Target, a phage protein from Erwinia tracheiphila: MPAKLLMKEILQVTPDSKAELVIWEVDPAVKTSNHKYKYRLAYIVSNTCVVRYDNEAGKGDHKHIGDTEVKTIFTTVQQLLKDFWTDVKIFQR

Starting binder, a nanobody (VHH) of 114 residues: DVQLQESGGGLVQAGGSLRLSCAASGSVSDIFLLGWWRQAPGKEREFVARIIADDDITLADSVKGRFTISIDSAENTLALQMNRLKPEDTAVYYCFAMDINKYWGQGTQVTVSS

Co-folded model of the target and the binder:
């Protein structure tokens, strides 16, 4: 399982919150996602992850909003990042 | 590939204003973060301002209320409006862009005299 790290970033959002962005390119592709990326994008407020996008093995592309898990549709890494940030902004209100 | 070109730096008296511009060219549709960082002589580069997803703005505490960051998406231009400048703002200002890669401009000198 060779994996190429494409992004590993921590962005401070507020004094009490941060976004952690990790994206790999993997070969072979993640079985439950029809694409070559493995990712974990997390928005953490006071040590609690309140928004997460990932494609864990066996679950495919999905997101967690608080306690709710929802399937997502992957198109591009750029759209993935934009979608994640849209949800982050909703929590920042 | 993304190329960044800064302009608008210069010498200004304390209390004055400058507007920096950064023209982005190349594969710009993939960029999710644009920003400004600065480096004073003998110091580490420090964060000034950023925009994520074309509308989520963050400014460093030291410039809040004085600096404004904006994007003209039709022109692919990032701007930094700097008002009420202080000698402490003297630095080389770098335009920064990020998709899965990071891109830096060449920098533009801002010098604030007392």
């Amino acid at each position: 399982m060779p994996a190429k790290l494409l992004m590993k970033e921590i962005l401070q959002v507020t004094p009490d919150s941060k976004a952690e962005l990790v994206i790999w390119e993997v070969d072979p592709a993640v079985k439950t996602s029809n694409h070559k990326y493995k990712y974990r994008l997390a928005y953490i407020v006071s040590n609690t992850c309140v928004v997460r996008y990932d494609n864990e093995a066996g679950k495919g592309d999905h997101k967690h909003i608080g306690d709710t898990e929802v399937k997502t549709i992957f198109t591009t890494v750029q759209q993935l990042l934009k979608d994640f940030w849209t949800d982050v902004k909703i929590f920042q209100r | 590939d993304v190329q960044l070109q800064e302009s608008g730096g210069g010498l200004v008296q304390a209390g004055g204003s400058l507007r920096l511009s950064c023209a982005a060219s190349g594969s710009v549709s993939d960029i999710f973060l644009l920003g400004w960082w600065r480096q004073a002589p003998g110091k580490e580069r420090e964060f000034v301002a950023r925009i994520i997803a074309d509308d989520d703005i963050t400014l460093a505490d030291s410039v809040k209320g004085r600096f404004t960051i904006s994007i003209d998406s039709a022109e692919n231009t990032l701007a930094l409006q700097m008002n009420r400048l202080k000698p402490e703002d003297t630095a080389v200002y770098y335009c920064f862009a990020m998709d899965i890669n990071k891109y830096w401009g060449q920098g533009t000198q801002v010098t604030v005299s007392s």

The site combined a helical face of the target, including Q78, L81, W85 and K89, with strand residues such as E9, L11 and Q12. In the starting design, the binder's CDR1 loop lay against target Q78, L81 and L11, CDR2 met target Q12, W85 and K89, and CDR3 reached target E9.

All structures and the effects of all mutations were computed, not measured. Residues are numbered sequentially along each chain, not by an antibody scheme, and belong to the binder unless marked as the target's. Each candidate was built on the best design so far and compared with it.

## Candidate 1: L33P

L33P replaced a CDR1 leucine that packed against target L11. The variant was predicted to bind far less avidly than the starting design and was dropped. No reliable pose emerged. Proline probably could not reproduce the leucine's hydrophobic contact, and it may also have distorted the backbone.

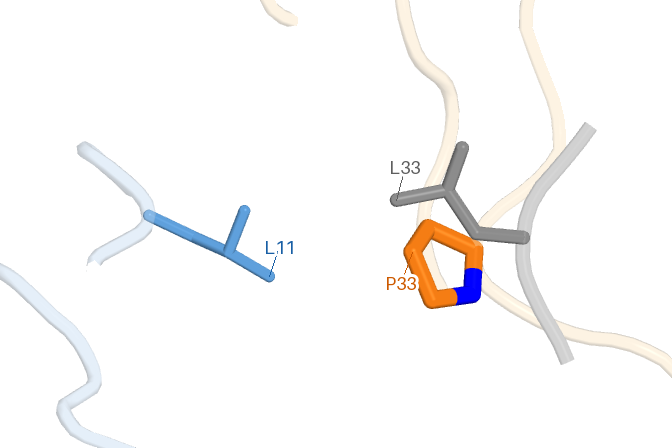
L33P beside target L11, with the old side chain in gray, the new one in orange and the target in blue. Throughout, dashed lines are the polar contacts of just the one model drawn; the description keeps to bonds found in a majority of the models.

## Candidate 2: S29D

S29D added a negative charge in CDR1, where the serine had no consistent target contact. Following this mutation, the target was predicted to be bound less well, and the starting design was retained. The binder could not be placed with confidence, a result that the serine's contacts did not explain.

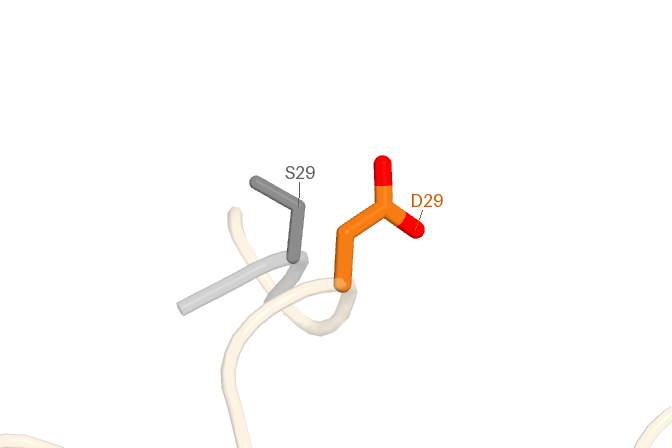
S29D, with no target residue near enough to be drawn.

## Candidate 3: D99L

D99L exchanged a CDR3 aspartate that only grazed target M7. Binding was expected to increase, and the variant became the best design so far. L99 packed against target Q78 on the helical face. A leucine can cover the nonpolar part of a glutamine side chain without the cost of stripping water from a charge, which may explain the gain.

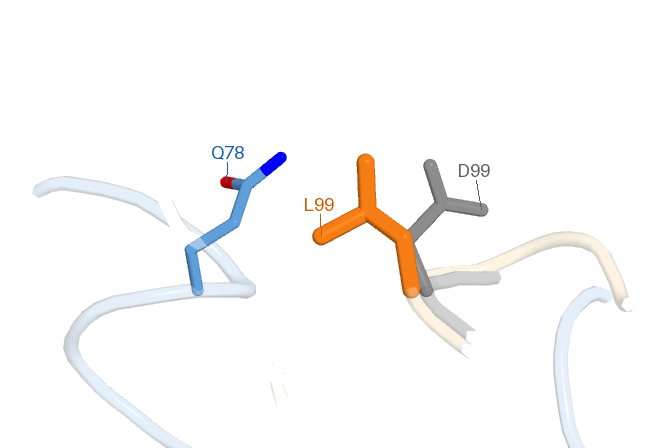
D99L and target Q78.

## Candidate 4: N101G

N101G removed the side chain of a CDR3 residue with no stable target contact. After this mutation, the binder was predicted to bind more loosely, and it was set aside. G101 brushed target L6, while a hydrogen bond between D56 and target Q92, present in the best design so far, disappeared. The contacts at position 101 offered no clear cause.

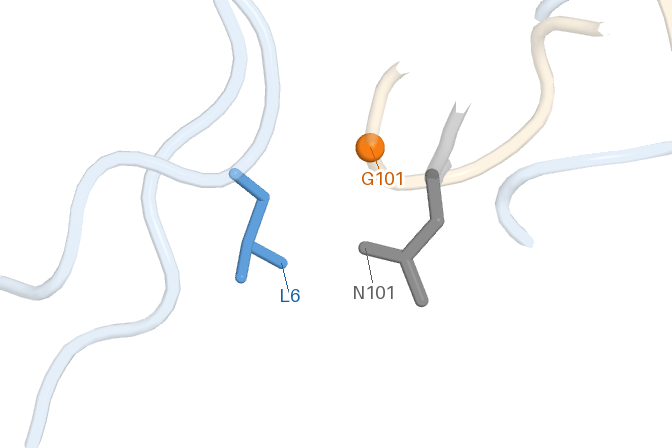
N101G and target L6.

## Candidate 5: D55P

D55P replaced a CDR2 aspartate that formed a salt bridge with target K89. The variant showed reduced predicted binding and was not kept. P55 made only marginal contact with the lysine, D56 lost its hydrogen bond to target Q92, and I100 no longer packed against target V77. Loss of the charge pair was a plausible cause, although proline may also have reshaped the loop.

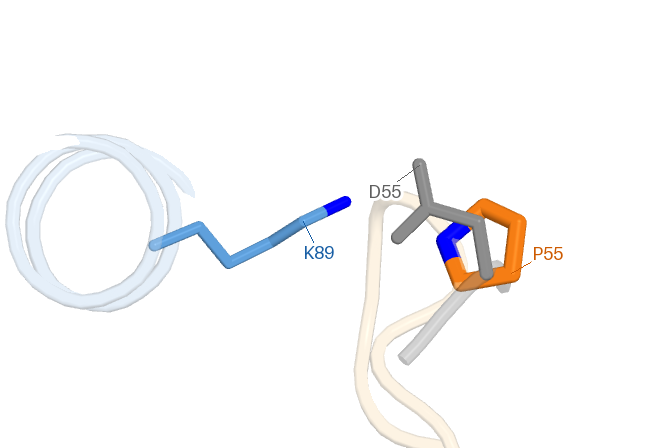
D55P and target K89.

## Candidate 6: K102R

K102R altered the CDR3 lysine that formed a salt bridge with target E9. With arginine, the modelled complex was less stable, so the lysine stayed. R102 kept the salt bridge and also packed against the glutamate, but the bond from D56 to target Q92 was lost. The local contacts did not account for the decline; the bulkier arginine may have shifted the binder.

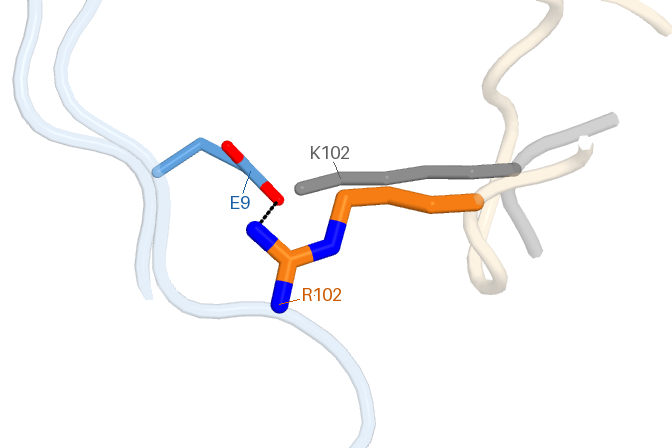
K102R and target E9.

## Candidate 7: A53V

A53V enlarged a CDR2 alanine at the edge of target W85. The variant was predicted to bind about as well as the best design so far and was not adopted. V53 packed against target K82 and W85, but L99 lost its packing on target Q78, and D56 its bond to target Q92. The local gain may have been offset by these losses.

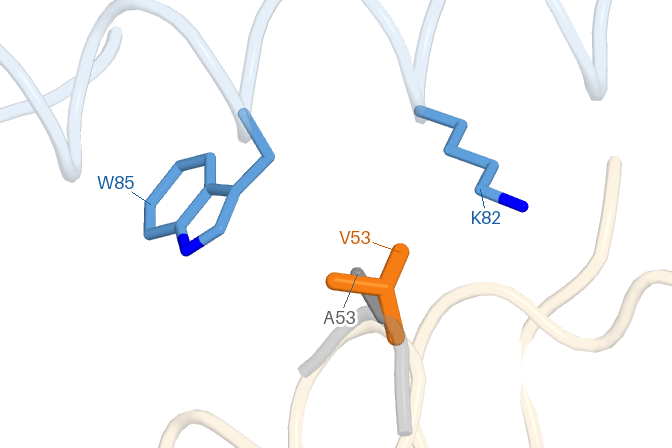
A53V with target K82 and W85.

## Candidate 8: L33D

L33D put a charged residue in place of the leucine that rested on target L11. Following this mutation, the target was predicted to be bound far worse, and the candidate was discarded. The prediction gave no dependable pose. A carboxylate is a poor partner for a leucine, and the similar result with proline suggested that this position needed a well-fitting hydrophobic side chain.

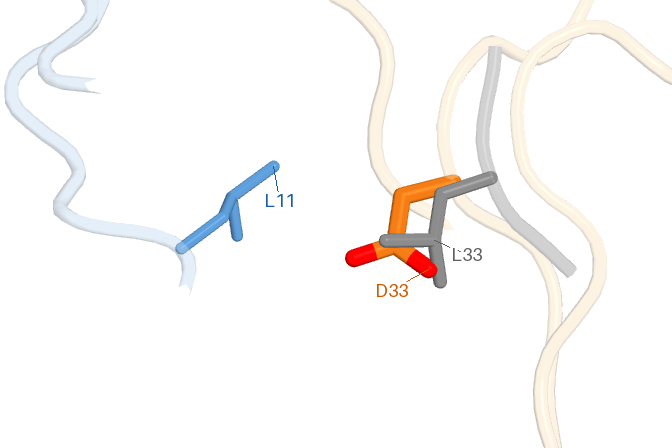
L33D and target L11.

## Candidate 9: I31F

I31F introduced an aromatic ring in CDR1, where the isoleucine had no persistent target contact. Binding was expected to increase greatly, and the variant, carrying I31F and D99L, became the best design so far.

F31 itself made only slight contact with target Q78. However, S29 gained a backbone hydrogen bond with that glutamine, and D54 a salt bridge with target K82. D30 lost its packing on target Q78, and D56 its bond to target Q92. The ring's direct contact did not explain so large a gain, and it may have acted by settling CDR1 into a more suitable shape.

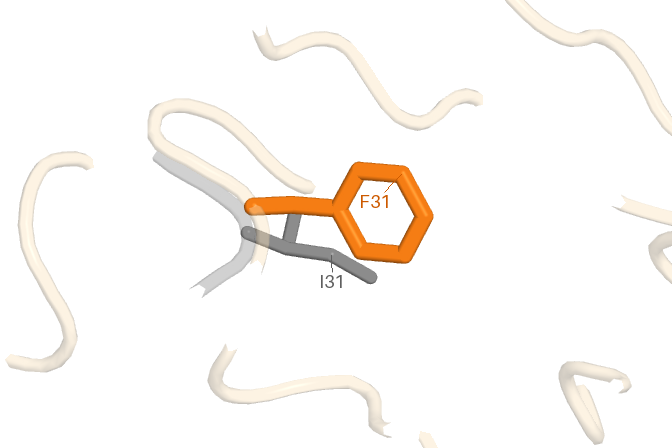
I31F, with no target residue close enough to appear.

## Candidate 10: L99D

L99D restored the original aspartate in place of the leucine packed against target Q78. After the reversion, the binder was predicted to bind more loosely, so L99 was retained. D99 again only skimmed target M7, and the salt bridge between D54 and target K82 was lost. Leucine was thus favored with or without F31, probably for its nonpolar contact with the helix.

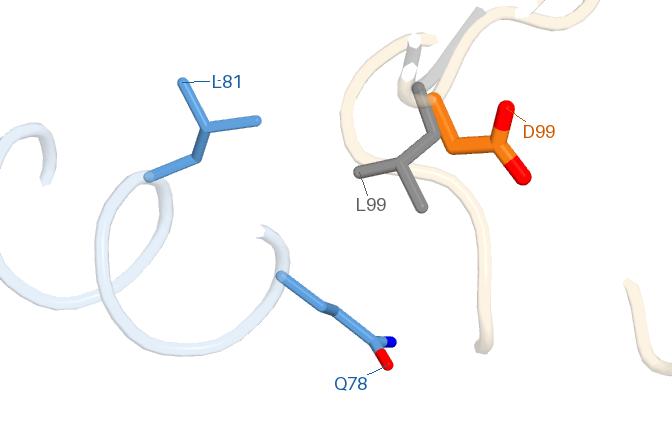
L99D with target Q78 and L81.

## Candidate 11: D30R

D30R reversed the charge of a CDR1 residue that by then lay only lightly against target Q78. The variant showed essentially unchanged predicted binding and was not carried forward. R30 made a backbone hydrogen bond with the glutamine. Tolerance of either charge suggested that this side chain contributed little.

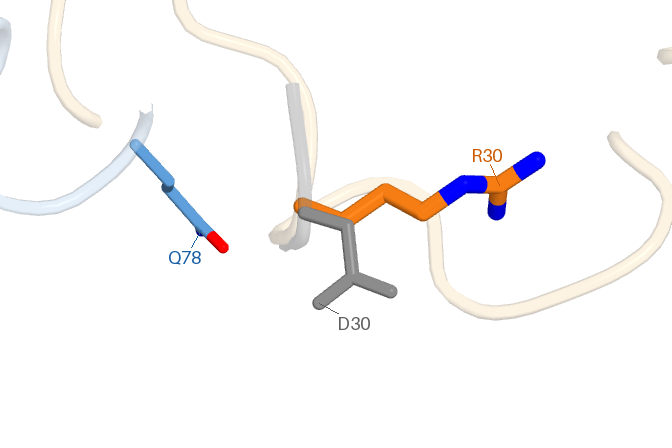
D30R and target Q78.

## Candidate 12: I100L

I100L replaced a CDR3 isoleucine, packed against target L6 and V77, with its isomer. With leucine, the modelled complex was more stable, and the mutation joined I31F and D99L in the best design so far.

L100 packed against target L6 and M7, both strand residues. Elsewhere, A53 gained packing on target K82, and D56 regained its bond to target Q92. Leucine branches farther from the backbone than isoleucine, and that shape probably suited this hydrophobic patch better.

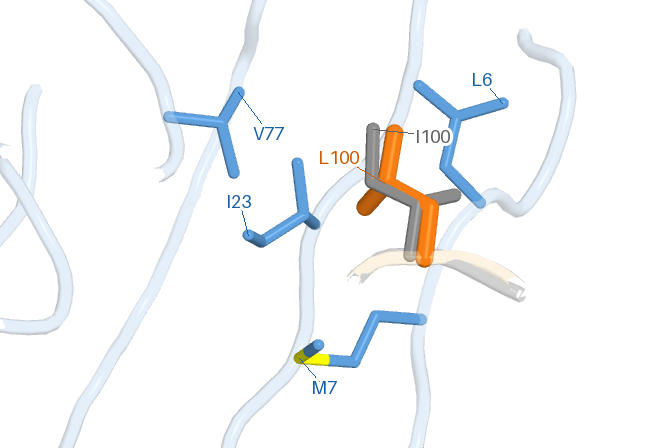
I100L with target L6, M7, I23 and V77.

## Candidate 13: I52S

I52S put a small polar residue in place of the CDR2 isoleucine that lay against target W85. The variant was predicted to bind far less avidly than the best design so far and was dropped. No trustworthy pose was found. Serine was probably too small and too polar to cover the tryptophan ring, pointing to a central role for this hydrophobic contact.

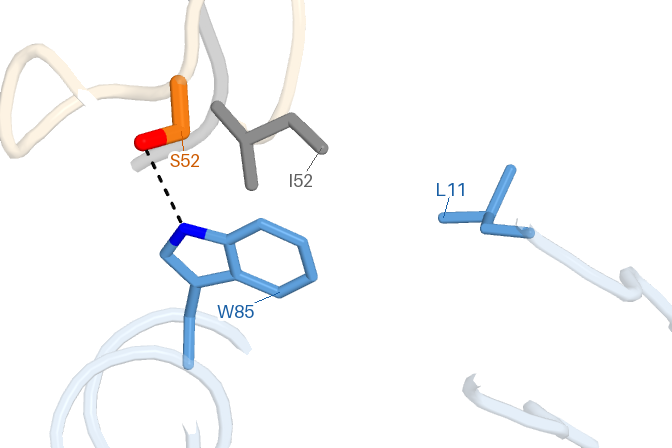
I52S with target L11 and W85.

## Candidate 14: D56T

D56T changed a CDR2 aspartate that hydrogen-bonded to target W85 and Q92 and packed against target W85 and K89. Following this mutation, the target was predicted to be bound less well, and the aspartate was kept.

T56 preserved the interactions with target W85 but not those with target K89 or Q92. D55 gained packing on target K89, while A53 and D54 lost their packing and salt bridge, respectively, with target K82. The carboxylate probably suited this lysine-bearing stretch of helix better than a neutral hydroxyl.

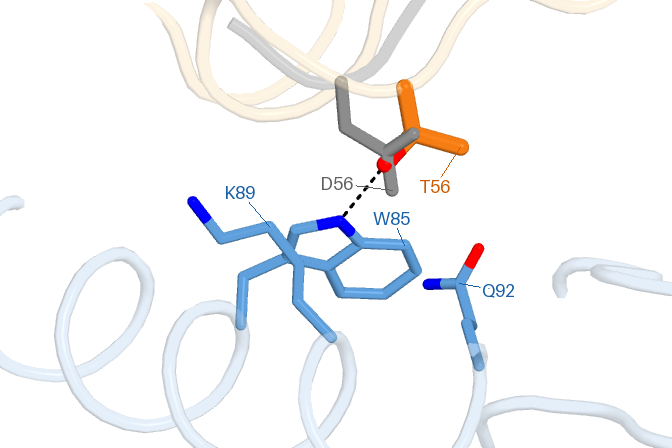
D56T with target W85, K89 and Q92.

## Candidate 15: D30S

D30S removed the charge from the aspartate that grazed target Q78. Binding was expected to stay level, and the best design so far was unchanged. S30 made the same faint contact, and A53 lost its packing on target K82. Together with D30R, this indicated a permissive position at the rim of the interface.

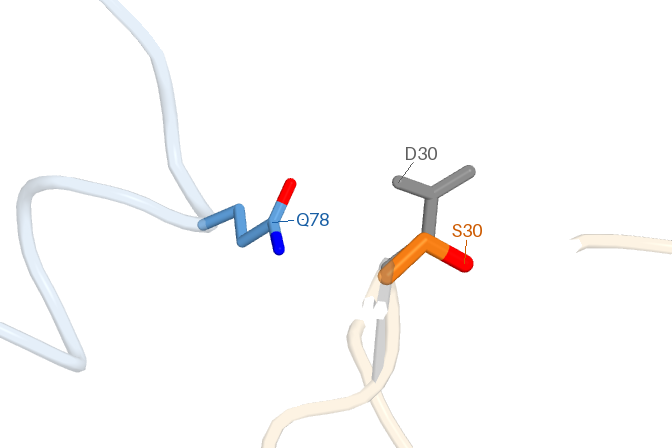
D30S and target Q78.

## Candidate 16: S29D

S29D was applied again, now to a serine that made a backbone hydrogen bond with target Q78. After this mutation, the binder was predicted to bind about as before, and the serine stayed. D29 kept the bond, D30 gained a similar one, and A53 lost its packing on target K82. The contrast with candidate 2 suggested that the mutations adopted since then had made the interface more tolerant of aspartate here.

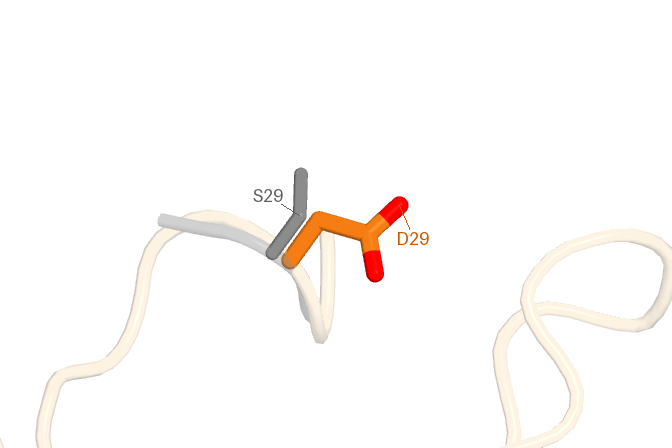
S29D in the later background, with no target residue near enough to be drawn.

## Candidate 17: D54G

D54G removed the CDR2 side chain that formed a salt bridge with target K82. The variant showed about the same predicted binding and was not adopted. G54 had no consistent target contact, and both the bond from S29 to target Q78 and the packing of A53 on target K82 were lost. These interactions therefore appeared dispensable, the salt bridge perhaps because water competes well for exposed charges.

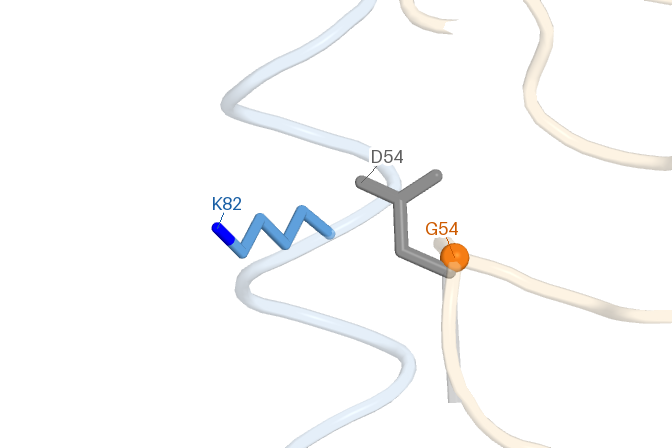
D54G and target K82.

## Candidate 18: N101G

N101G was also revisited, with the asparagine still lacking a stable target contact. With glycine, the modelled complex was about as stable as before, and the asparagine was retained. G101 likewise made no lasting contact, and L100 lost its packing on target M7. The penalty seen in candidate 4 evidently depended on the surrounding sequence, although the contacts did not show how.

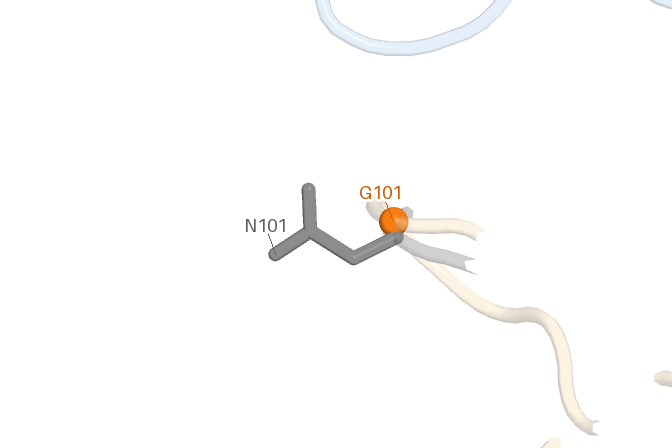
N101G in the later background, with no target residue close enough to appear.

## Final design

The best design overall was candidate 12, which carried I31F, D99L and I100L. It had a confidently modelled interface and was predicted to bind far better than the starting design.

Final sequence: DVQLQESGGGLVQAGGSLRLSCAASGSVSDFFLLGWWRQAPGKEREFVARIIADDDITLADSVKGRFTISIDSAENTLALQMNRLKPEDTAVYYCFAMLLNKYWGQGTQVTVSS

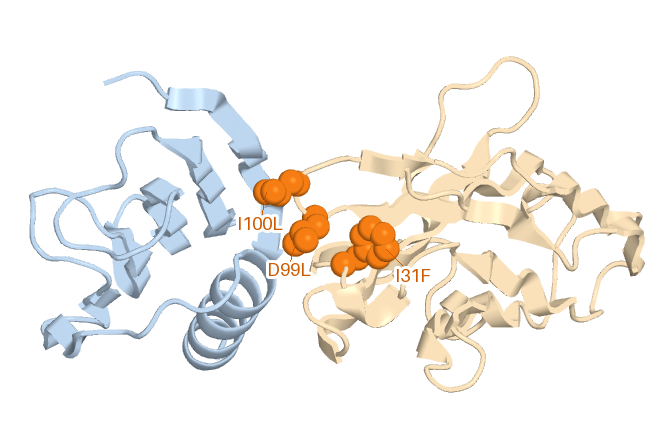
The final complex, with the target in pale blue, the binder in pale orange and the side chains that differ from the start as orange spheres.

## What the predictions favored

The predictions favored a hydrophobic center spanning the target's strands and helical face. L33 on target L11 and I52 on target W85 appeared most important. Leucine was preferred to aspartate at position 99, against target Q78, and to isoleucine at position 100, against target L6 and M7. Phenylalanine at position 31 gave the largest predicted gain, apparently indirectly. F32 packed against target L21, L81 and W85, R50 hydrogen-bonded to the backbone of target Q12, and M98 lay on target E9, but none of these was varied.

Around that center, the predictions favored aspartates at positions 55 and 56, facing target K89, W85 and Q92, and lysine over arginine at position 102, opposite target E9. Positions 30, 53 and 54 tolerated the substitutions tried, whereas positions 29 and 101 did so only in the later background. The changes most strongly disfavored were proline or aspartate at position 33 and serine at position 52, each of which removed an extended hydrophobic side chain from a nonpolar part of the target.